The target is the bacterial HicB-like antitoxin of toxin-antitoxin system domain-containing protein.

Target sequence: MKFPVVVHKDADSDYSVTVPDVPGCFSAGGSFSEALDNVREALALHLEGLVADQEPLPQALEVDAHIDNPDFVGGVWAIVDFDLTPYLGKSVRFNASLPEHLLQRIDERVQKDHRYASRSGFLATAALRELSA

Starting minibinder, 71 residues: SNRPSKLTLYGKDGKDFSFVAHVDLETREAVVEYTLKGREGVLEFEFKSDEEVEDFLRDIPEEIKEKIAQQ

Predicted structure:
């Protein structure tokens, strides 16, 4: 998942990183690169906590959703690609039925759109999106 | 650690200044697309060391404005 993050430079040469779509997730560092590297560890710890507490996983918005927020004025934005797979649990097989034409539309999309590796990948993405609403 | 060698960075300061910086940490180069007071431009940066890259990253808006002023 691609999380927008915003980096601010503090007066004491320290950098801070905020993840707007993951409230309470912060990191810091003595350099820009260090602060940005540390956000990956901060995300991992925060997501582990959400899983342990049985809370919903976050949804990542685009930078454009946050860039005009006055709380982040003066920040430099980056995109952190973070793998959520470890936090979704193990794959489990289940039996379900879908309307025939809906399933055809899903399979057509999977063949046409390389973001979806399989029918299962499409369904997982769709379910995450609906559960985050 | 999974550290990318290429960064795409975004910044905005009101309506008068915005940028997208494409930074390559391996080649120590950056290409910056900016808008300043309605004028668009492109800048290229070459850095001699990782310290120079970090100095650029520390205050990208100032680095852009200084390079514009050198023209």
């Amino acid at each position: 998942m691609k999380f927008p993050v915003v980096v601010h430079k503090d007066a004491d040469s320290d950098y801070s990183v905020t993840v707007p779509d993951v409230p309470g997730c912060f990191s810091a560092g003595g350099s820009f690169s260090e602060a940005l590297d540390n956000v990956r560890e901060a995300l991992a710890l925060h997501l582990e906590g959400l899983v342990a507490d049985q809370e919903p996983l976050p949804q990542a918005l685009e930078v454009d959703a946050h860039i005009d927020n006055p709380d982040f004025v003066g920040g430099v934005w980056a995109i952190v690609d973070f793998d959520l797979t470890p936090y979704l649990g193990k794959s489990v097989r289940f039996n379900a039925s879908l309307p025939e034409h809906l399933l055809q539309r899903i399979d057509e999309r999977v063949q046409k759109d390389h973001r979806y590796a399989s029918r299962s990948g499409f369904l997982a993405t769709a379910a995450l999106r609906e559960l985050s609403a | 650690s999974n550290r990318p060698s290429k960064l795409t960075l975004y910044g905005k300061d009101g309506k008068d200044f915005s940028f997208v910086a494409h930074v390559d940490l391996e080649t120590r180069e950056a290409v910056v697309e900016y808008t300043l007071k309605g004028r668009e431009g492109v800048l290229e940066f070459e850095f001699k060391s990782d310290e120079e890259v970090e100095d650029f990253l520390r205050d990208i808006p100032e680095e852009i404005k200084e390079k514009i002023a050198q023209q």

Nothing was measured in the lab: every structure and every effect on binding described here was computed.

## Candidate 1: S1G

With S1G, the binder's predicted affinity climbed. Neither serine nor glycine made a lasting target contact from this N-terminal loop position, so the contacts did not explain the gain. Gly1 was carried forward.

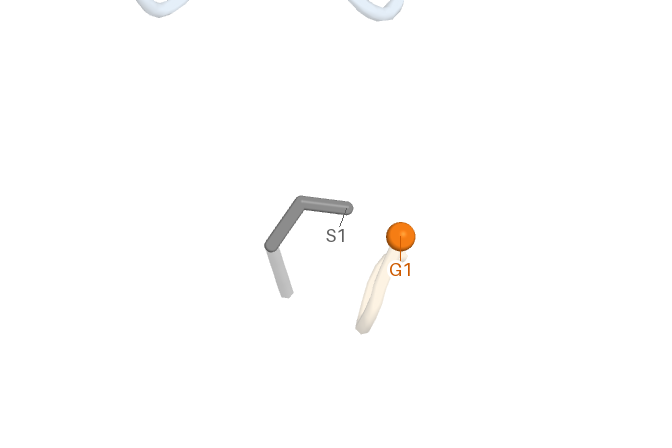
S1G, with no target residue near enough to draw; close-ups show old side chains in gray, new ones in orange and target residues in blue. Dashes in these pictures mark polar contacts in a single prediction; the discussion ignores those that don't recur across predictions.

## Candidate 2: L25F+D55E+L57K

Given L25F+D55E+L57K, the binder was expected to bind far worse, and the set was dropped. It could not be placed reliably on the target. In the running best, Leu57 in the first helix rested against target Phe32, loop residue Leu25 grazed target Ser33, and Asp55 had no stable contact. Putting a charged lysine beside a hydrophobic ring was a plausible cause, though it was not tested alone.

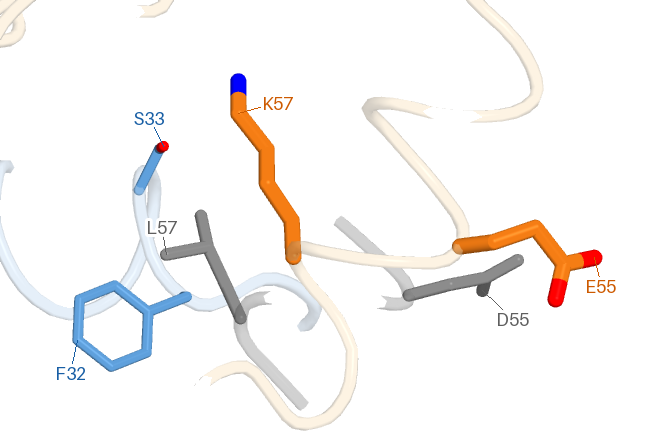
L57K and D55E laid onto the earlier pose, near target Phe32 and Ser33.

## Candidate 3: I64V

The I64V variant's computed affinity sank below that of the running best. The substitution shortened a side chain in the binder's second helix, but neither version steadily touched the target, leaving the loss unexplained. Ile64 stayed.

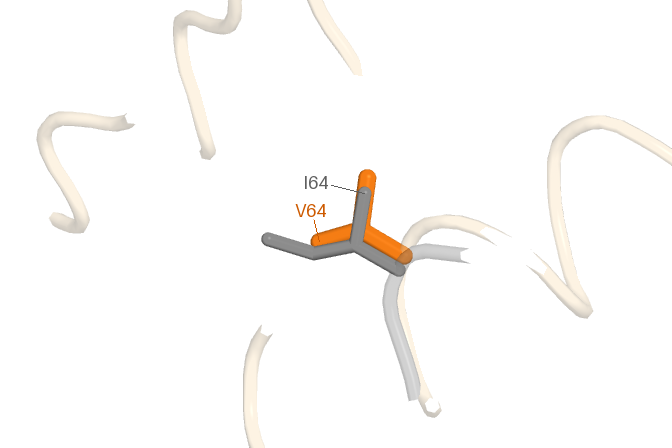
I64V, with no target residue close enough to show.

## Candidate 4: N2S+S5E+G11Y

Carrying N2S+S5E+G11Y, the binder was predicted to bind far more strongly, and it became the running best. In its first strand, Gly11 had only brushed target Gly75, whereas Tyr11 lay against both Gly74 and Gly75. Glycines leave the backbone exposed, offering a surface that can suit a flat ring.

Loop positions 2 and 5 made no steady contact before or after, so tyrosine was the likeliest contributor, though not an isolated one. Elsewhere, binder Glu54 traded a hydrogen bond to target Tyr15 for one to Ser33, binder Pro61 met target Val76, and binder Arg3 lost its salt bridge to target Asp37.

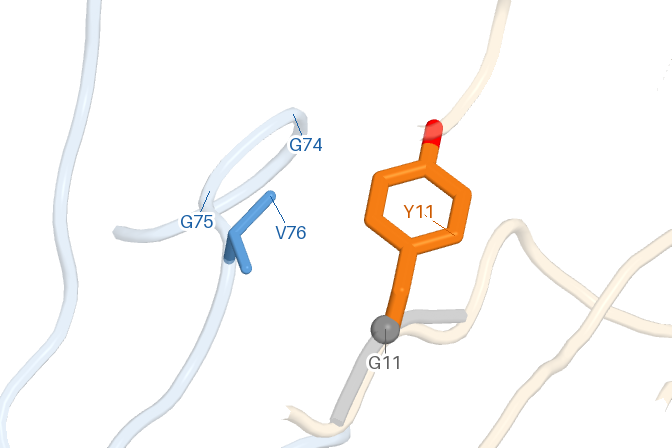
G11Y beside target Gly74, Gly75 and Val76.

## Candidate 5: L7I+Y10W+L25Y

The modelled effect of L7I+Y10W+L25Y was favorable for binding, and all three substitutions were kept. Binder Tyr10 had packed against target Val63, Trp77 and Ile79, with a backbone-to-backbone hydrogen bond to Trp77. The larger Trp10 preserved these and also reached target Ala78.

Binder Tyr25 formed a hydrogen bond to target Ser33, which a leucine side chain cannot offer. Strand position 7 shifted its light touch from target Leu36 to Phe32, and binder Ile60 settled against target Val76. Broader packing and the new polar contact may both have helped.

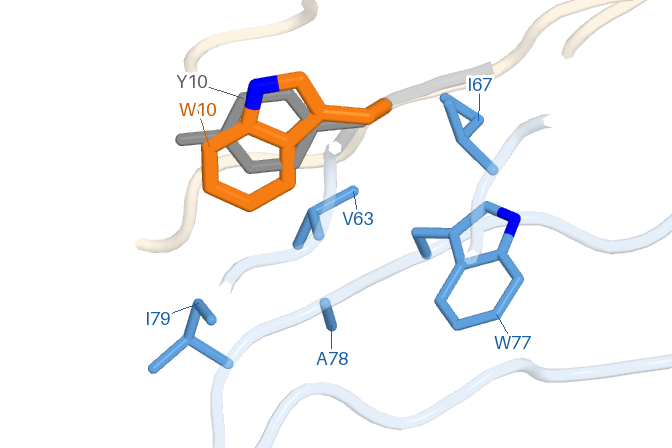
Y10W among target Val63, Ile67, Trp77, Ala78 and Ile79.

## Candidate 6: L9G+W10F+R58E

Modelled with the target, the L9G+W10F+R58E variant appeared a much weaker binder and was discarded. No dependable pose emerged. Glycine removed the Leu9 side chain that had sat against target Phe32, Val76 and Ala78, phenylalanine shrank the ring at position 10, and glutamate reversed the charge of Arg58, which had leaned on target Tyr15. Any of these could have contributed.

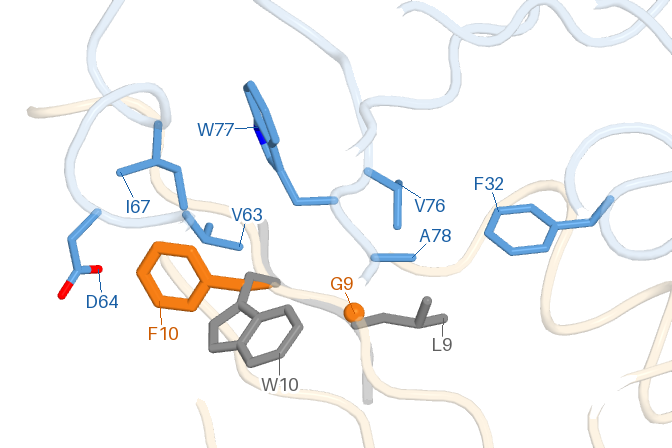
W10F and L9G laid onto the earlier pose, with target Phe32, Val63, Val76, Trp77 and Ala78.

## Candidate 7: Y11W

When Y11W was made, predicted affinity slipped. Tryptophan still covered target Gly74 and Gly75 and even added Val76, so the contacts offered no clear reason. Tyrosine's size or hydroxyl may suit this loop better, and Tyr11 was retained.

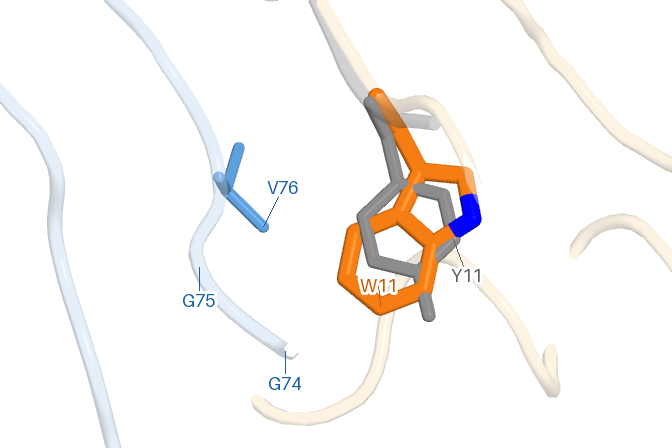
Y11W next to target Gly74, Gly75 and Val76.

## Candidate 8: L9P

With L9P, the binder was expected to bind the target far worse, so Leu9 remained. The variant had no trustworthy bound structure. Proline probably gave up leucine's reach toward target Phe32, Val76 and Ala78. Its constrained backbone also suits strands poorly and may have disturbed the pairing of neighboring Trp10 with target Trp77.

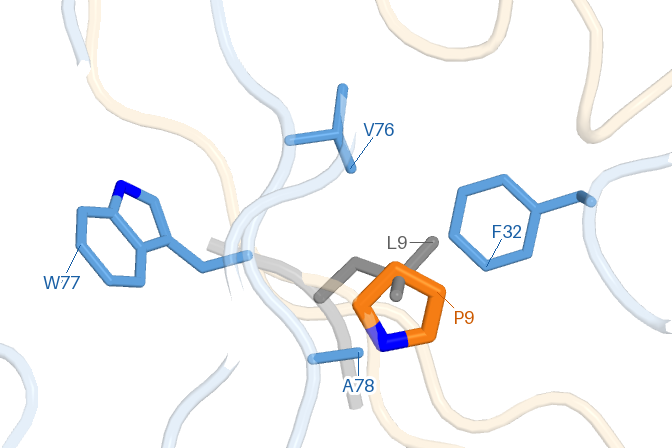
L9P with target Phe32, Val76, Trp77 and Ala78.

## Candidate 9: L9F+W10K+K12N

The L9F+W10K+K12N variant's predicted affinity fell far below that of the running best, which stood. Binder Phe9 kept leucine's partners. Lys10 held the backbone bond and its contact with target Val63, and gained a salt bridge to Asp64, but no longer packed against Trp77, Ala78 or Ile79.

At binder position 12, asparagine turned lysine's salt bridge with target Asp68 into a hydrogen bond, while binder Tyr25 lost its bond to target Ser33. The new charge pair apparently could not make up for these changes.

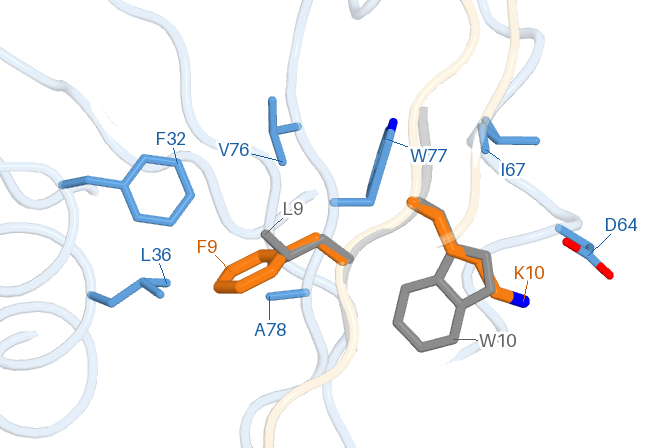
W10K and L9F near target Phe32, Asp64, Val76, Trp77 and Ala78.

## Candidate 10: I7Y+Y11Q+R58D

The binder bearing I7Y+Y11Q+R58D was computed to bind far more weakly than the running best and was set aside. Yet its Tyr7 packed against target Phe32 and Leu36 and hydrogen-bonded to Ser33, while its Asp58 paired with target Lys9 and bonded to Tyr15.

Binder Gln11 replaced ring packing on target Gly74 and Gly75 with hydrogen bonds to their backbone, and binder Ile60 left target Val76. Polar groups must shed water to form such bonds, so they may have been a poor trade for the lost packing.

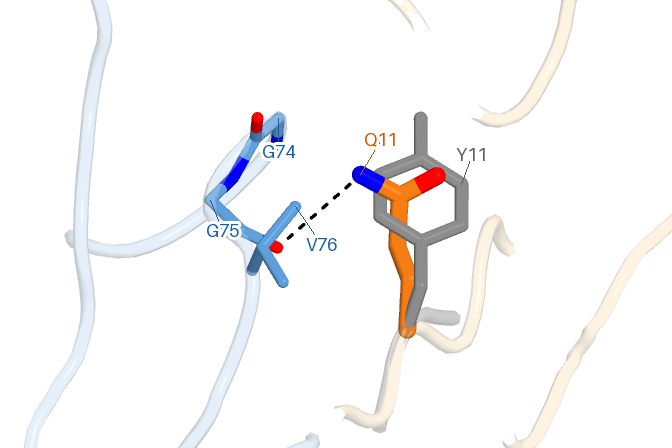
Y11Q beside target Gly74, Gly75 and Val76.

## Candidate 11: R3N+T8L+Y11L

The predicted effect of R3N+T8L+Y11L was strongly unfavorable, and none was kept. Binder positions 3 and 8 made only glancing contacts before and after. Leu11 merely skimmed target Gly74, Gly75 and Val76, suggesting that a branched side chain could not stand in for the flat ring. Binder Lys12 also stopped packing against target Asp68, and Glu54 lost its bond to the target's Ser33 backbone.

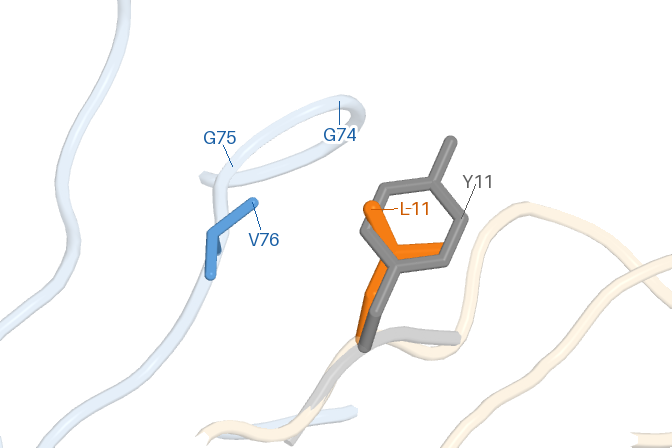
Y11L with target Gly74, Gly75 and Val76.

## Candidate 12: L9M+Y11N+R58I

As modelled, the L9M+Y11N+R58I variant seemed a far weaker binder and went no further. It altered the side chains facing the target's hydrophobic patch around Phe32, its glycine pair and its Tyr15 all at once. With no reliable pose, the loss could not be traced to any one site.

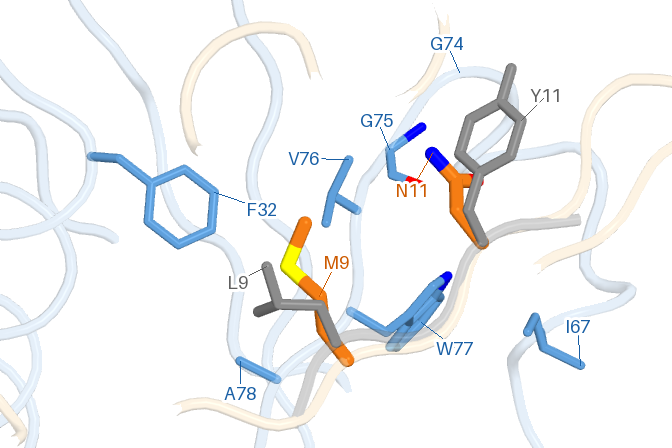
L9M and Y11N laid onto the earlier pose, with target Phe32, Gly74, Gly75, Val76 and Ala78.

## Candidate 13: W10Y+K12N+I60P

With W10Y+K12N+I60P, computed affinity dropped steeply, leaving the running best unchanged. Binder positions 9 and 10 both lost their packing against target Ala78, and Asn12 offered target Asp68 a hydrogen bond in place of a salt bridge. Binder Pro60 still touched target Val76, but proline may have strained the second helix. The substitutions' separate costs were unknown.

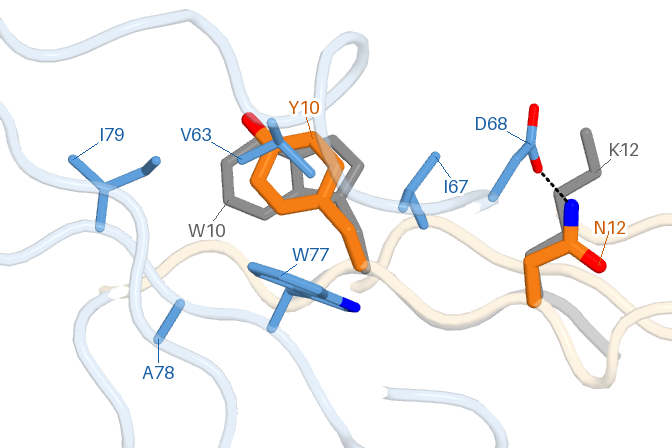
W10Y and K12N near target Val63, Ile67, Asp68, Trp77, Ala78 and Ile79.

## Candidate 14: R3N

Given R3N alone, the binder was expected to bind about as well as before, and Arg3 stayed. Arginine had grazed target Ser33 and Asp37, while asparagine packed against Ser33 and bonded to its backbone, to no evident benefit. This suggested that candidate 11's loss owed more to T8L or Y11L.

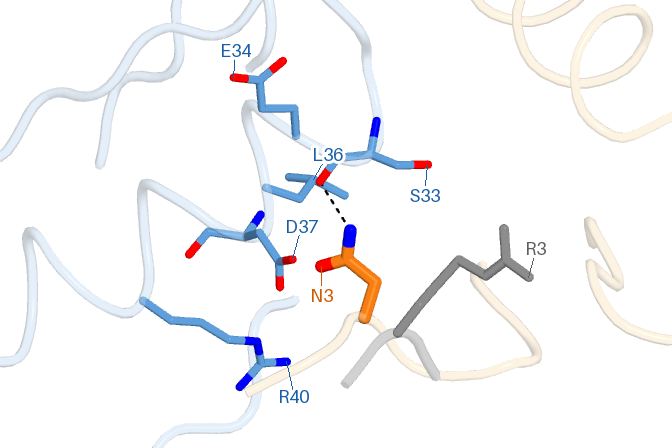
R3N near target Ser33, Glu34, Leu36, Asp37 and Arg40.

## Candidate 15: W10I+L57Y+R58Q

The W10I+L57Y+R58Q variant's modelled affinity sank far below that of the running best, and it was dropped. The binder adopted a different pose. Its Ile10 paired with the backbone of target Phe26 and Ala28 and packed against Asn38, Glu41, Ala42 and Leu45. Binder positions 57 and 58, formerly on target Phe32 and Tyr15, had no steady partners. Changing strand and helix together may have left too little to hold the original arrangement.

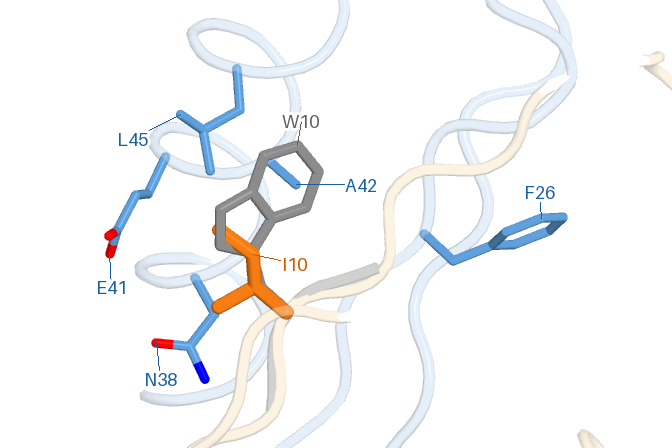
W10I, with the old binder laid onto the new pose, near target Phe26, Asn38, Glu41, Ala42 and Leu45.

## Candidate 16: Y11H+E54F+R58F

With Y11H+E54F+R58F, the binder was predicted to bind much more weakly than the running best, and the set was not adopted. Its placement on the target was uncertain. Binder Glu54 had hydrogen-bonded to the backbone of target Phe32 and Ser33 and to the Ser33 side chain, which a phenylalanine ring cannot do. That plausibly mattered, as might the smaller ring at position 11 and the loss of Arg58.

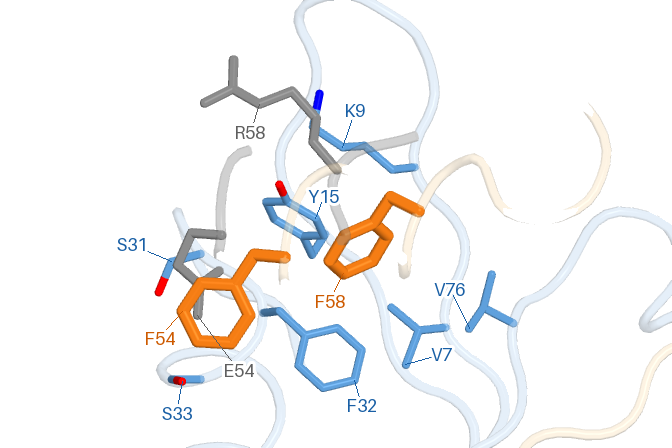
E54F and R58F with target Lys9, Tyr15, Ser31, Phe32 and Ser33.

## Candidate 17: R3M+K12R+R58M

The computed effect of R3M+K12R+R58M was roughly neutral, so the running best stood. Binder Arg12 preserved the contact with target Ile67 and the salt bridge to Asp68. Met58 still lay against target Tyr15 and added a backbone hydrogen bond, while Met3 engaged target Leu36 and Asp37. The substitutions were perhaps tolerated because the positive charge at position 12 and a long side chain at 58 survived.

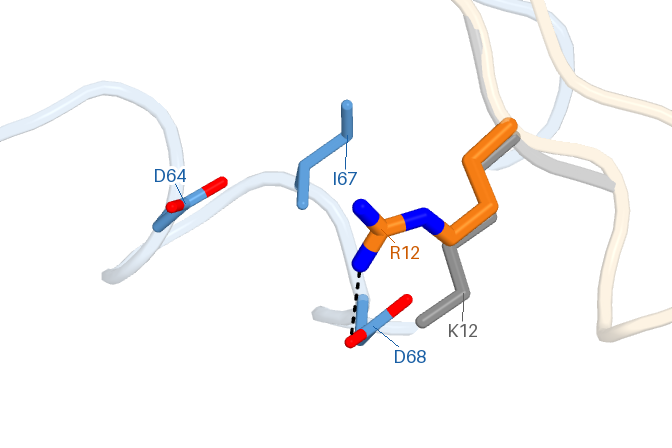
K12R beside target Asp64, Ile67 and Asp68.

## Candidate 18: Y11Q+E54D+L57H

In the modelled complex, Y11Q+E54D+L57H made for a far weaker binder, and it was discarded. Gln11 exchanged packing on the target's glycines for a bond to the Gly75 backbone. The shorter Asp54 kept glutamate's charge but lost its bonds to target Phe32 and Ser33, hinting that reach mattered. His57 touched target Phe32 and Tyr15, though with a more polar side chain than leucine. Binder Tyr25 also let go of target Ser33, and no single cause could be isolated.

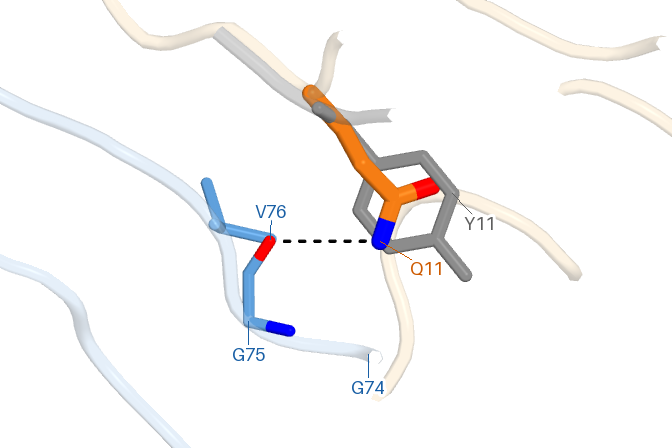
Y11Q near target Gly74, Gly75 and Val76.

## Candidate 19: T8L+W10L+K12N

When T8L+W10L+K12N was made, predicted affinity fell sharply, and the set was not kept. Binder position 8 remained marginal. Leu10 retained the backbone bond to target Trp77 but packed only against Val63, and Asn12 kept target Ile67 while losing Asp68. Backbone pairing apparently was not enough once the broad ring and the charge pair were both gone.

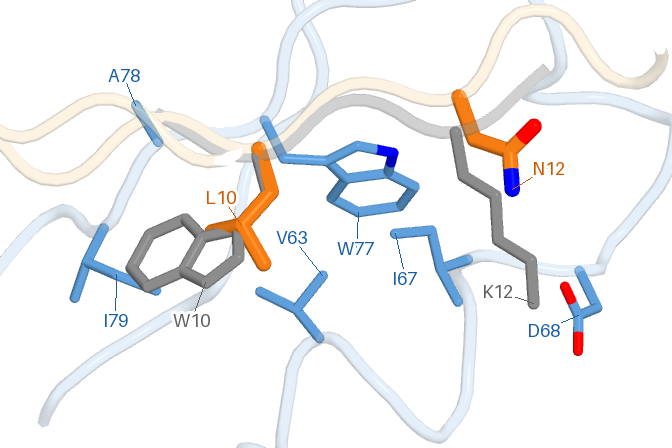
W10L and K12N with target Val63, Ile67, Asp68, Trp77, Ala78 and Ile79.

## What the predictions favored

The best design overall was candidate 5, carrying S1G+N2S+S5E+L7I+Y10W+G11Y+L25Y. It was predicted to bind far better than the start, with a confidently modelled interface.

Final sequence: GSRPEKITLWYKDGKDFSFVAHVDYETREAVVEYTLKGREGVLEFEFKSDEEVEDFLRDIPEEIKEKIAQQ

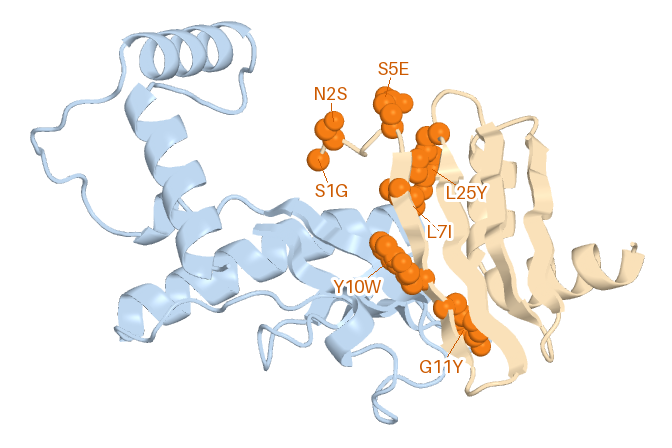
The final complex, with the target in pale blue, the binder in pale orange and side chains that differ from the start as orange spheres.

The predictions favored a binder strand paired with the target's backbone at Trp77. Along it, they preferred Leu9 against target Phe32, Val76 and Ala78, the broad ring of Trp10 across target Val63 and Trp77 to Ile79, Tyr11 over target Gly74 and Gly75, and a long, positive side chain at position 12 for target Asp68.

Beyond the strand, they favored hydrogen bonds from Glu54 and Tyr25 to target Ser33, hydrophobic Leu57 and Ile60 against target Phe32 and Val76 respectively, and a long side chain at position 58 beside target Tyr15. Most of these preferences were inferred from grouped substitutions. Binder position 3 was tolerant.

The clearest things to avoid, each tested alone, were proline at position 9 and, less severely, tryptophan at 11 and valine at 64. Combinations that gave up the large rings at 10 or 11, the charge at 12, or Glu54 or Leu57 were also predicted to bind far worse, even when they formed new contacts.